# Nanobody binding to a methylated-DNA-[protein]-cysteine S-methyltransferase DNA-binding domain

This site mixes greasy side chains with charged and polar ones across helices and loops. A binder has to cover the hydrocarbon without burying polar groups that have no partner. The target is a methylated-DNA-[protein]-cysteine S-methyltransferase DNA binding domain-containing protein, possibly just one domain of it, and the binder is a nanobody. All structures and outcomes here are model predictions rather than experimental results.

Target sequence: MTFAEKVYQVVKSIPQGEIMTYRAVAKLAHSPRAFRAVGNVLNKNRDPQIPCHRVIRSDGRLGGYNGGVDKKRFLLKQEGVKI

Starting nanobody: QVQLQESGGGLVQAGGSLRLSCAASGNTSNVVIYGWYRQAPGKERELVASITHVGLTNYADSVKGRFTISRDNAKNTVYLQMNSLKPEDTAVYYCAAEDRGGGDYSYFEGHWKEYWGQGTQVTVSS

Structure prediction before any mutation:
């Protein structure tokens, strides 16, 4: 499997109302140092079945999102995530 | 809250095979990684193989092609199939689990909890 495919598999596993960090996703994709590359993979994603909005920074800040940070915050609040 | 019990260790001749089992109990719903580690006398504990909750596997270079990690979700059991065993594989083998837990920010990897089994001895004679 490619790195991108592993990242999508991990992110797809994040339930509604839950989050992971880019570092956690990188660790679960067996490339624990590659957390910036996780961000690049998710920024290229166009599949709405992959919940990229559920991945945030380890410091608790939201990070980037294809629809912008305001959209990401809205989706997370709809799902009951405290941000 | 996760308990791990290894079994299947023992004495085996070089070139032989052994299958280790790790039975997980308690609340395992938030476990994201299971791993097998080993520690030989006088050496540091090292990762042998791991499997994530989505089925992604990783192996130490020294065991690739000889060992296979697998998981039976119905039995909450993780296996390590060890083939073509060498005397250098002699060690205490530990099962470990990383549990993300519940609650706010529990999914941050810095807050994940590790649980360990008691270990099972594998001895490979020449």
């Amino acid at each position: 499997m490619t790195f991108a495919e592993k990242v999508y598999q991990v992110v797809k596993s994040i339930p509604q109302g839950e989050i992971m960090t880019y570092r956690a996703v990188a660790k679960l994709a067996h490339s624990p140092r590659a957390f910036r590359a996780v961000g690049n993979v998710l920024n290229k994603n166009r599949d709405p079945q992959i919940p990229c909005h559920r991945v945030i920074r380890s410091d608790g800040r939201l990070g980037g999102y294809n629809g912008g940070v305001d959209k990401k915050r809205f989706l997370l609040k709809q799902e009951g995530v405290k941000i | 809250q996760v308990q791990l019990q290894e079994s299947g260790g023992g004495l085996v001749q070089a070139g032989g095979s052994l299958r280790l089992s790790c039975a997980a109990s308690g609340n395992t719903s938030n476990v994201v990684i299971y791993g097998w580690y080993r520690q030989a006398p006088g050496k540091e504990r090292e990762l042998v193989a791991s499997i994530t909750h989505v089925g992604l596997t990783n192996y130490a270079d020294s065991v690739k092609g000889r060992f296979t990690i697998s998981r039976d979700n119905a039995k909450n059991t993780v296996y390590l199939q060890m083939n073509s065993l060498k005397p250098e594989d002699t060690a205490v083998y530990y099962c470990a689990a990383e549990d993300r837990g519940g609650g706010d920010y529990s999914y941050f990897e810095g807050h994940w909890k590790e649980y360990w089994g008691q270990g099972t001895q594998v001895t490979v004679s020449s």

Numbering is sequential along each chain, without an antibody scheme. Each design makes two swaps in the working design, the best one up to that point.

## T52F and F108H

T52F with F108H renders the binder far less sticky in the prediction. Beforehand, T52 in CDR2 rests on target L28, and F108 in CDR3 lies against target T21 and S58. The variant has no reliable pose, so crowding at 52 and a more polar ring at 108 are only possible causes. The starting nanobody remains the working design.

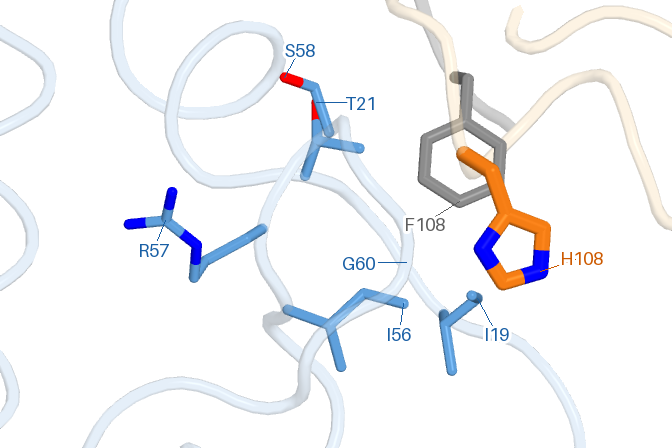
F108H near target T21 and S58, with the old side chain gray, the new one orange and target residues blue. In every panel, a dashed line is a polar contact in that particular model; the text counts only contacts that most of the models share.

## L56F and Y107K

The L56F/Y107K form is predicted to grip the target far less tightly. L56 in CDR2 normally sits against target M1, K6 and Q9, and Y107 in CDR3 covers target I19. The model cannot place this variant with confidence. A rigid ring may fit poorly at 56, and lysine offers I19 less hydrophobic cover. Neither swap is kept.

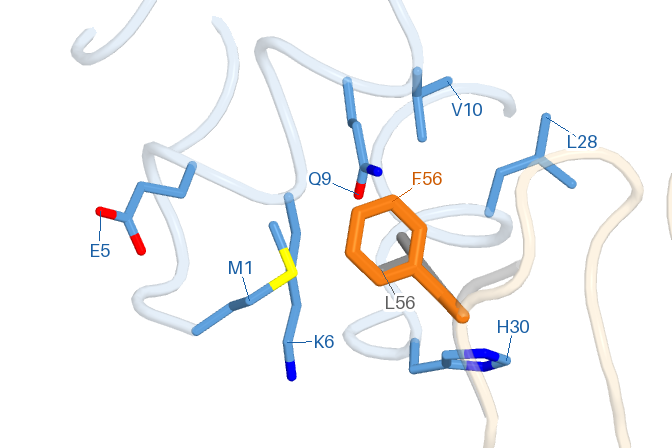
L56F laid onto the earlier pose, near target M1, K6 and Q9.

## V54P and D104N

The V54P/D104N variant roughly keeps its predicted affinity. V54 in CDR2 only grazes the target, whereas proline presses on target Q9 and V10 and makes a backbone hydrogen bond to Q9. Neutral N104 in CDR3 gives up the salt bridge to target K82. Binder T52 gains a hydrogen bond, while H53 loses one. These changes may cancel, and the working design stands.

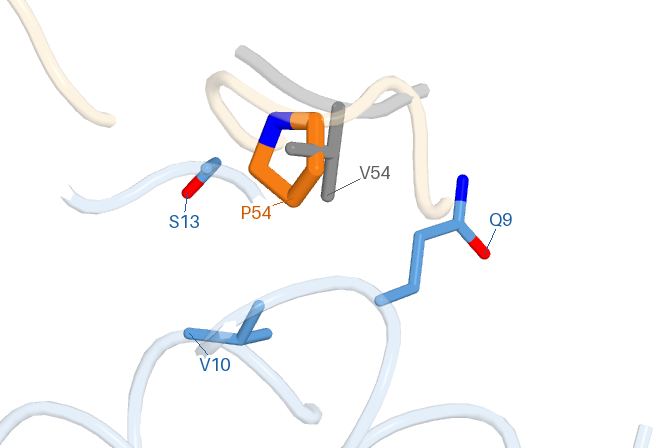
V54P beside target Q9, V10 and S13.

## Y105F and Y107W

Y105F with Y107W makes the binder stickier in the model. Residue 105 in CDR3 goes from brushing target K82 to resting on I19. Where Y107 covers only target I19, tryptophan spans E18, I19, M20 and L28 and hydrogen-bonds to E18. Its broad ring and NH donor plausibly suit this mixed surface, though either swap could contribute. This becomes the working design.

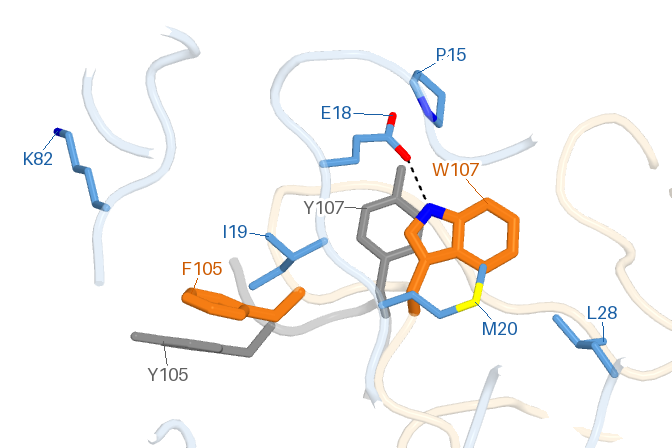
Y107W and Y105F with target E18, I19, M20 and L28.

## T52V and D104P

The T52V/D104P form is expected to grip more tightly. In the working design, T52 touches target L28 and H30. Valine retains only L28, and binder H53 now leans on that leucine too. Replacing a hydroxyl with a methyl may suit this greasy spot. Residue 104 makes only glancing contact before and after, so proline may act by stiffening CDR3. Both swaps carry forward.

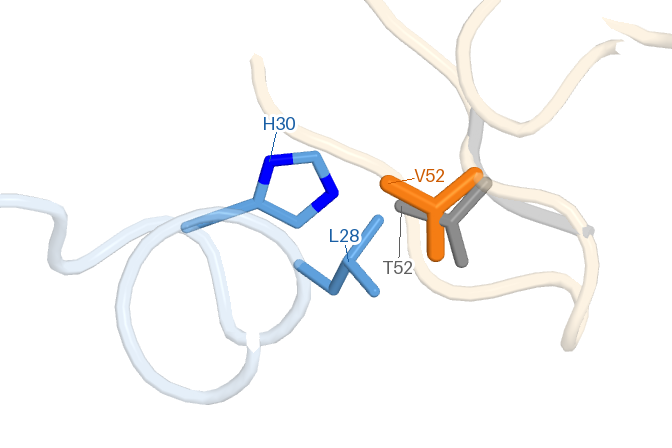
T52V next to target L28 and H30.

## L56A and W112F

The L56A/W112F variant loses much of its predicted affinity. A56 retains target K6 and the backbone hydrogen bond to target H30 but no longer reaches M1 or Q9. In CDR3, W112 covers target A24, K27 and L28, while phenylalanine reaches only K27. Both smaller side chains bury less surface, the likely cost. The pair is dropped.

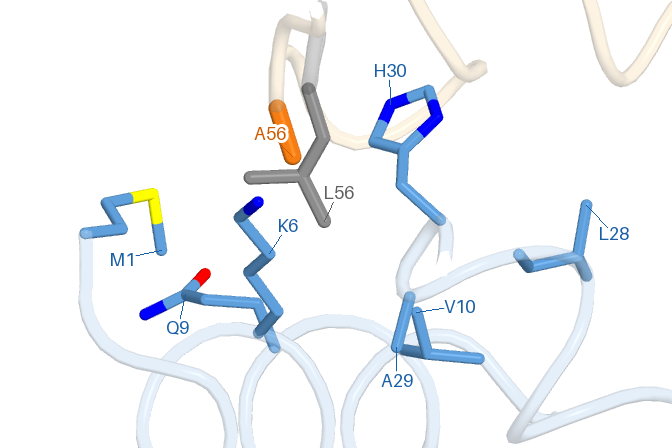
L56A among target M1, K6, Q9 and H30.

## V32G and L56M

V32G with L56M leaves the binder far less sticky in the prediction, with no dependable pose. Glycine removes the CDR1 side chain that rests on target L28. Methionine is still hydrophobic, but it is unbranched and more flexible, so it may fit target M1, K6 and Q9 less well than leucine. Neither is adopted.

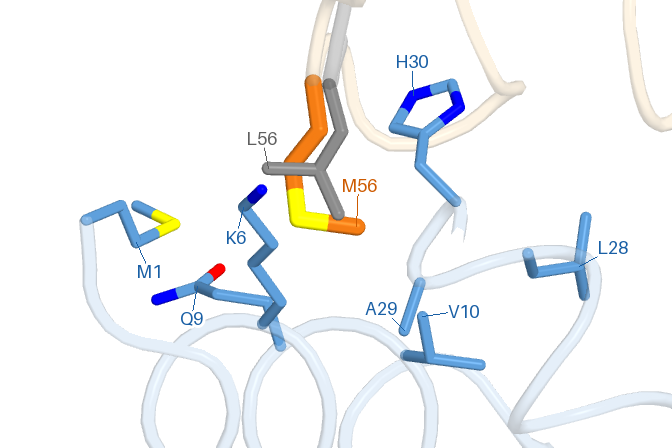
L56M near target M1, K6 and Q9.

## I33G and G103R

The I33G/G103R form grips less tightly in the model. I33 in CDR1 lies against target K27 and L28, and glycine loses both contacts. R103 in CDR3 newly touches target E18 but forms no salt bridge, which apparently fails to repay the lost hydrophobic contact. The working design is unchanged.

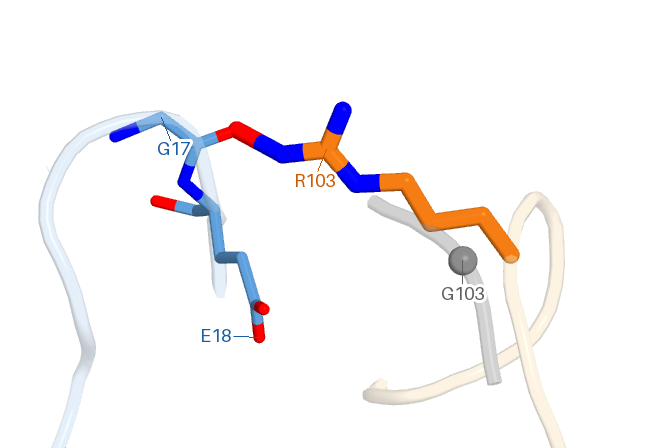
G103R beside target G17 and E18.

## V54L and E109W

The V54L/E109W variant suffers a large loss of computed affinity. E109 in CDR3 hydrogen-bonds to target T21 and S58 and lies along R23 and A24, whereas tryptophan merely rests on S58. Those two hydroxyls probably prefer a carboxylate partner. L54 also trades the working design's contact and backbone bond with target Q9 for contacts with V10 and S13. Both swaps are discarded.

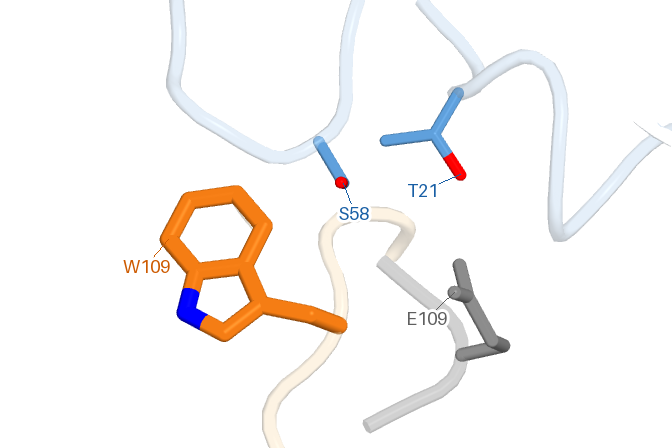
E109W near target T21 and S58, with the old binder laid onto the new pose.

## V54I and F105Y

V54I with F105Y renders the binder about as sticky as before in the prediction. I54 adds contact with target V10 but lacks the backbone bond to Q9. By now, residue 105 has no lasting target contact with either ring. Binder S50 gains a hydrogen bond to target H30, while H53 loses its bond to target S13. The trade looks even, and neither swap is kept.

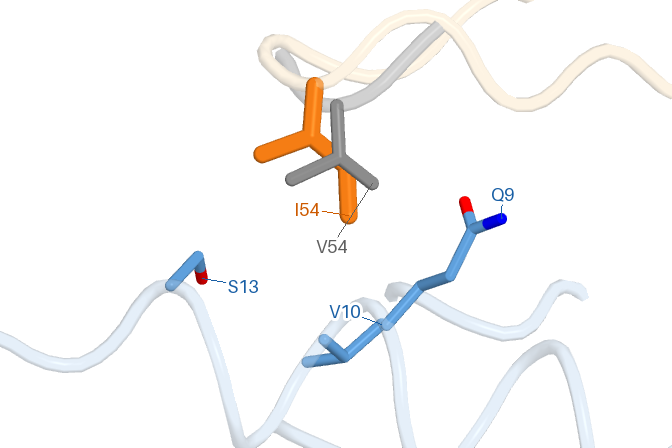
V54I against target Q9, V10 and S13.

## P104S and F105T

The P104S/F105T form is predicted to grip about as tightly. Residue 104 goes from skimming target I19 to skimming E18, and 105 stays clear of the target. Although binder W107 slips off target L28, these two positions appear to tolerate small polar residues. The working design stays.

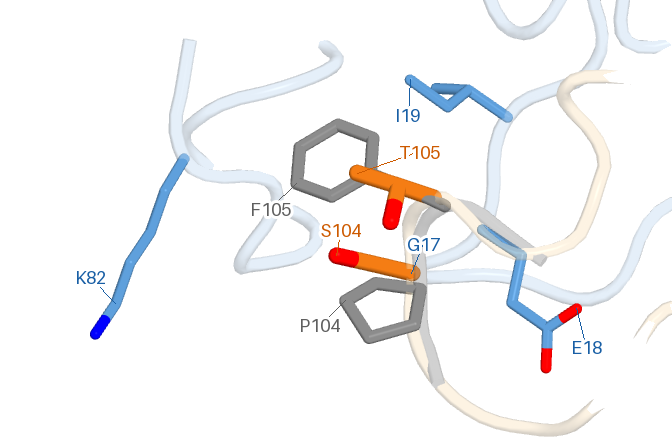
P104S and F105T near target E18 and I19.

## S50P and P104V

The S50P/P104V variant loses a great deal of predicted affinity and cannot be docked reliably. S50, at the start of CDR2, only brushes target H30, and P104 only brushes target I19, so contacts do not explain the result. Proline at 50 might disturb the strand supporting CDR2. The pair is set aside.

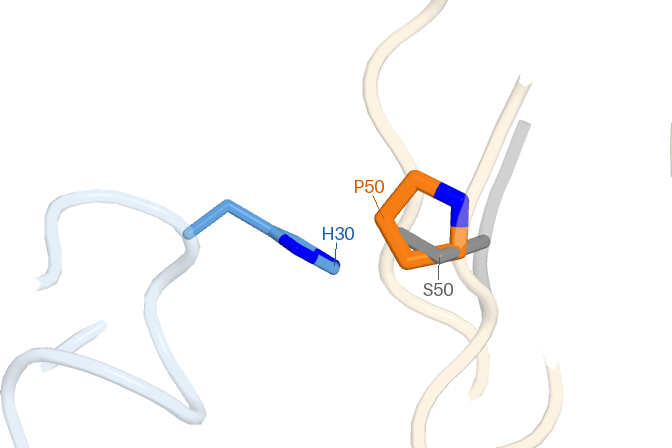
S50P laid onto the earlier pose, near target H30.

## V52I and F105I

V52I with F105I makes the binder less sticky in the model. I52 keeps target L28 and adds H30, but binder L56 loses its backbone hydrogen bond to H30. Residue 105 remains out of contact. The extra carbon at 52 may nudge CDR2 out of position. Neither swap carries forward.

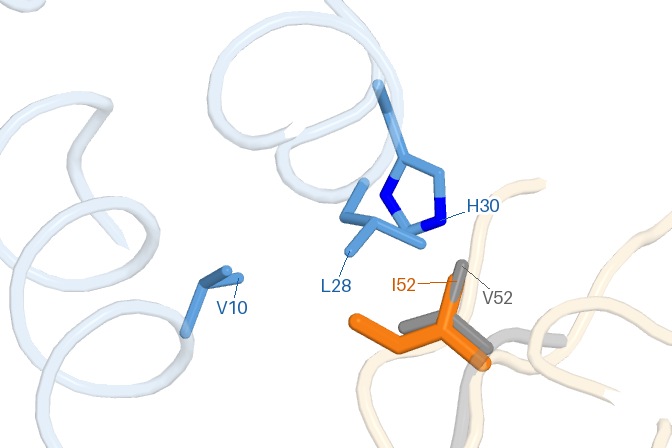
V52I beside target L28 and H30.

## V54S and L56T

The V54S/L56T form is expected to grip far less tightly, and its pose is uncertain. V54 normally rests on target Q9, and L56 on target M1, K6 and Q9. Smaller, hydroxyl-bearing residues probably cover the hydrocarbon parts of these side chains poorly. The working design holds.

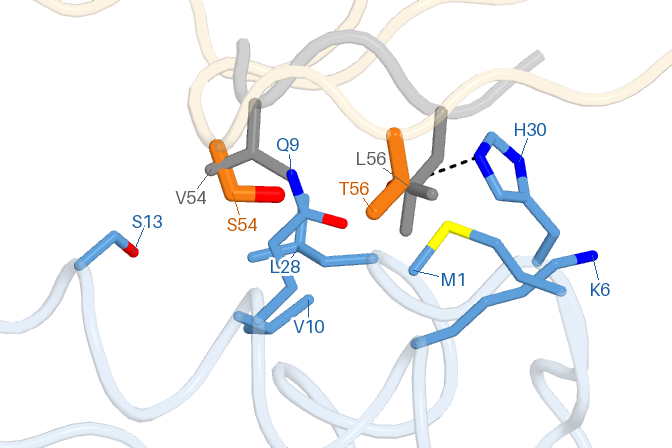
L56T and V54S with target M1, K6, Q9 and V10.

## P104D and W107Y

The P104D/W107Y variant, which restores two starting residues, loses predicted affinity. D104 finds no stable partner. Y107 touches target I19 and I56 but gives up M20, L28 and the hydrogen bond to E18, and binder F108 loses target I19 and I56. This supports a role for tryptophan without isolating it. P104 and W107 stay.

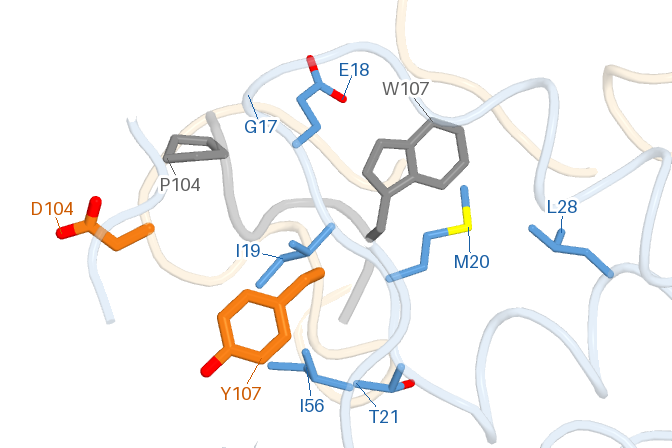
W107Y and P104D near target E18, I19, M20 and I56.

## F105Y and H111G

F105Y with H111G renders the binder stickier in the prediction. Neither CDR3 position holds a steady target contact before or after, so contacts offer no explanation. Glycine may let the loop adopt a better shape, but H111G is never tested alone. This becomes the working design.

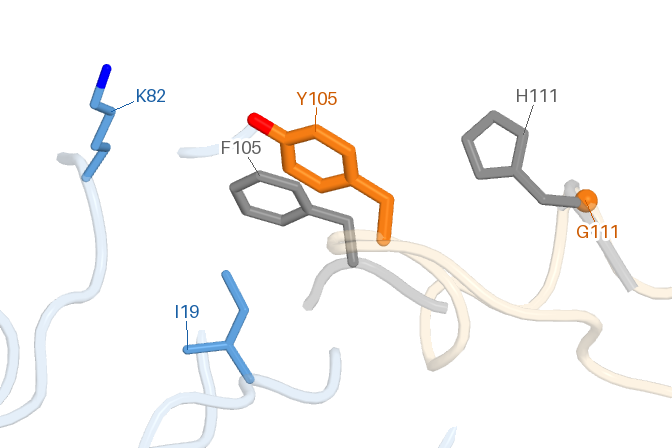
F105Y and H111G, with target I19 and K82.

## R100L and F108D

The R100L/F108D form grips far less tightly in the model. R100 in CDR3 only grazes target E18, while leucine settles on K27 and L28 as the pose shifts. D108 loses the ring's contacts with target I19, T21 and I56, and binder H53 and W107 lose hydrogen bonds. A charge probably suits that largely hydrophobic patch poorly. Both swaps are dropped.

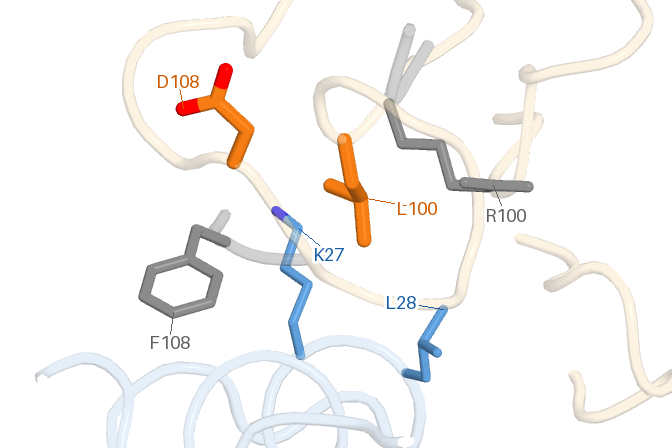
F108D and R100L with target K27 and L28, the old binder laid onto the new pose.

## V52G and W107N

The V52G/W107N variant loses much of its computed affinity and has no trustworthy pose. Glycine removes the valine resting on target L28. Asparagine can donate a hydrogen bond but is too small to span target E18, I19, M20 and L28. Lost hydrophobic cover is the likely cause, and neither swap is kept.

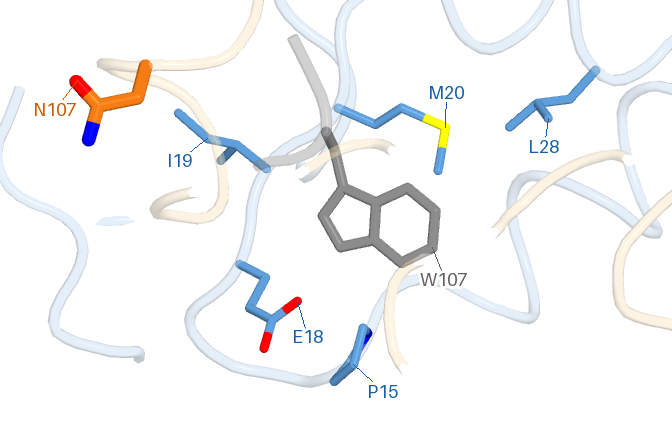
W107N laid onto the earlier pose, near target E18, I19, M20 and L28.

## L56F and R100I

L56F with R100I leaves the binder far less sticky in the prediction, with no settled pose. R100 has little target contact to lose, which casts suspicion on the ring replacing leucine against target M1, K6 and Q9. L56F appears in two unfavorable designs, though never alone. The working design stands.

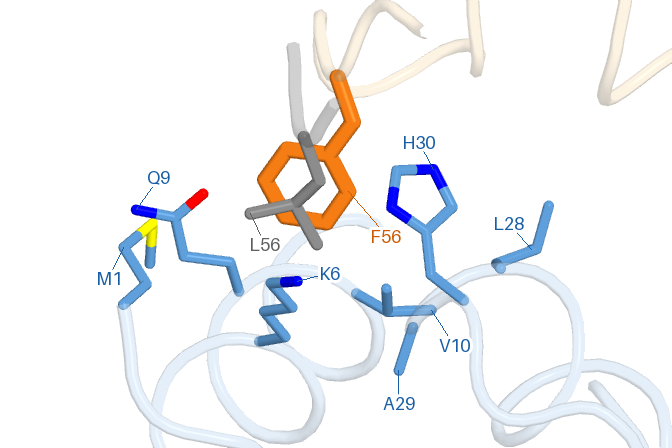
L56F near target M1, K6, Q9 and H30.

## The resulting design

The best design carries T52V, D104P, Y107W and H111G, with position 105 back at tyrosine. It is predicted to bind far better than the starting nanobody, and its modelled interface is confident.

Final sequence: QVQLQESGGGLVQAGGSLRLSCAASGNTSNVVIYGWYRQAPGKERELVASIVHVGLTNYADSVKGRFTISRDNAKNTVYLQMNSLKPEDTAVYYCAAEDRGGGPYSWFEGGWKEYWGQGTQVTVSS

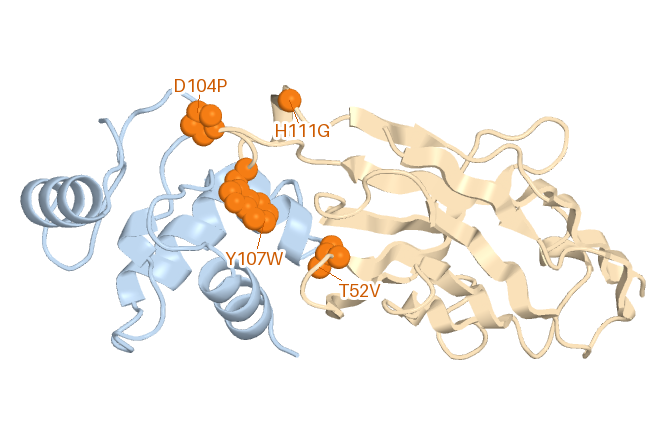
The final complex, with the target pale blue, the binder pale orange and side chains that differ from the start as orange spheres.

## What this target wants

The predictions favor a hydrophobic ring around target L28, supplied by binder V32, I33, V52, H53, W107 and W112. Valine appears to be the best size tried at 52. They also favor leucine at 56 against target M1, K6 and Q9, tryptophan at 107 across target E18 to M20, and phenylalanine at 108 on target I19, T21 and I56.

Polar contacts complete the modelled interface: binder E109 with target T21 and S58, E98 with target K27, H53 with target S13, and the backbones of 54 and 56 with target Q9 and H30. Positions 104 and 105 look more forgiving, and glycine at 111 accompanies a predicted gain.

The predictions disfavor replacing L56, shrinking the side chains around target L28, putting charges at 107 or 108, tryptophan at 109, and proline at 50. Because every swap comes paired with another, each single-position preference is an inference.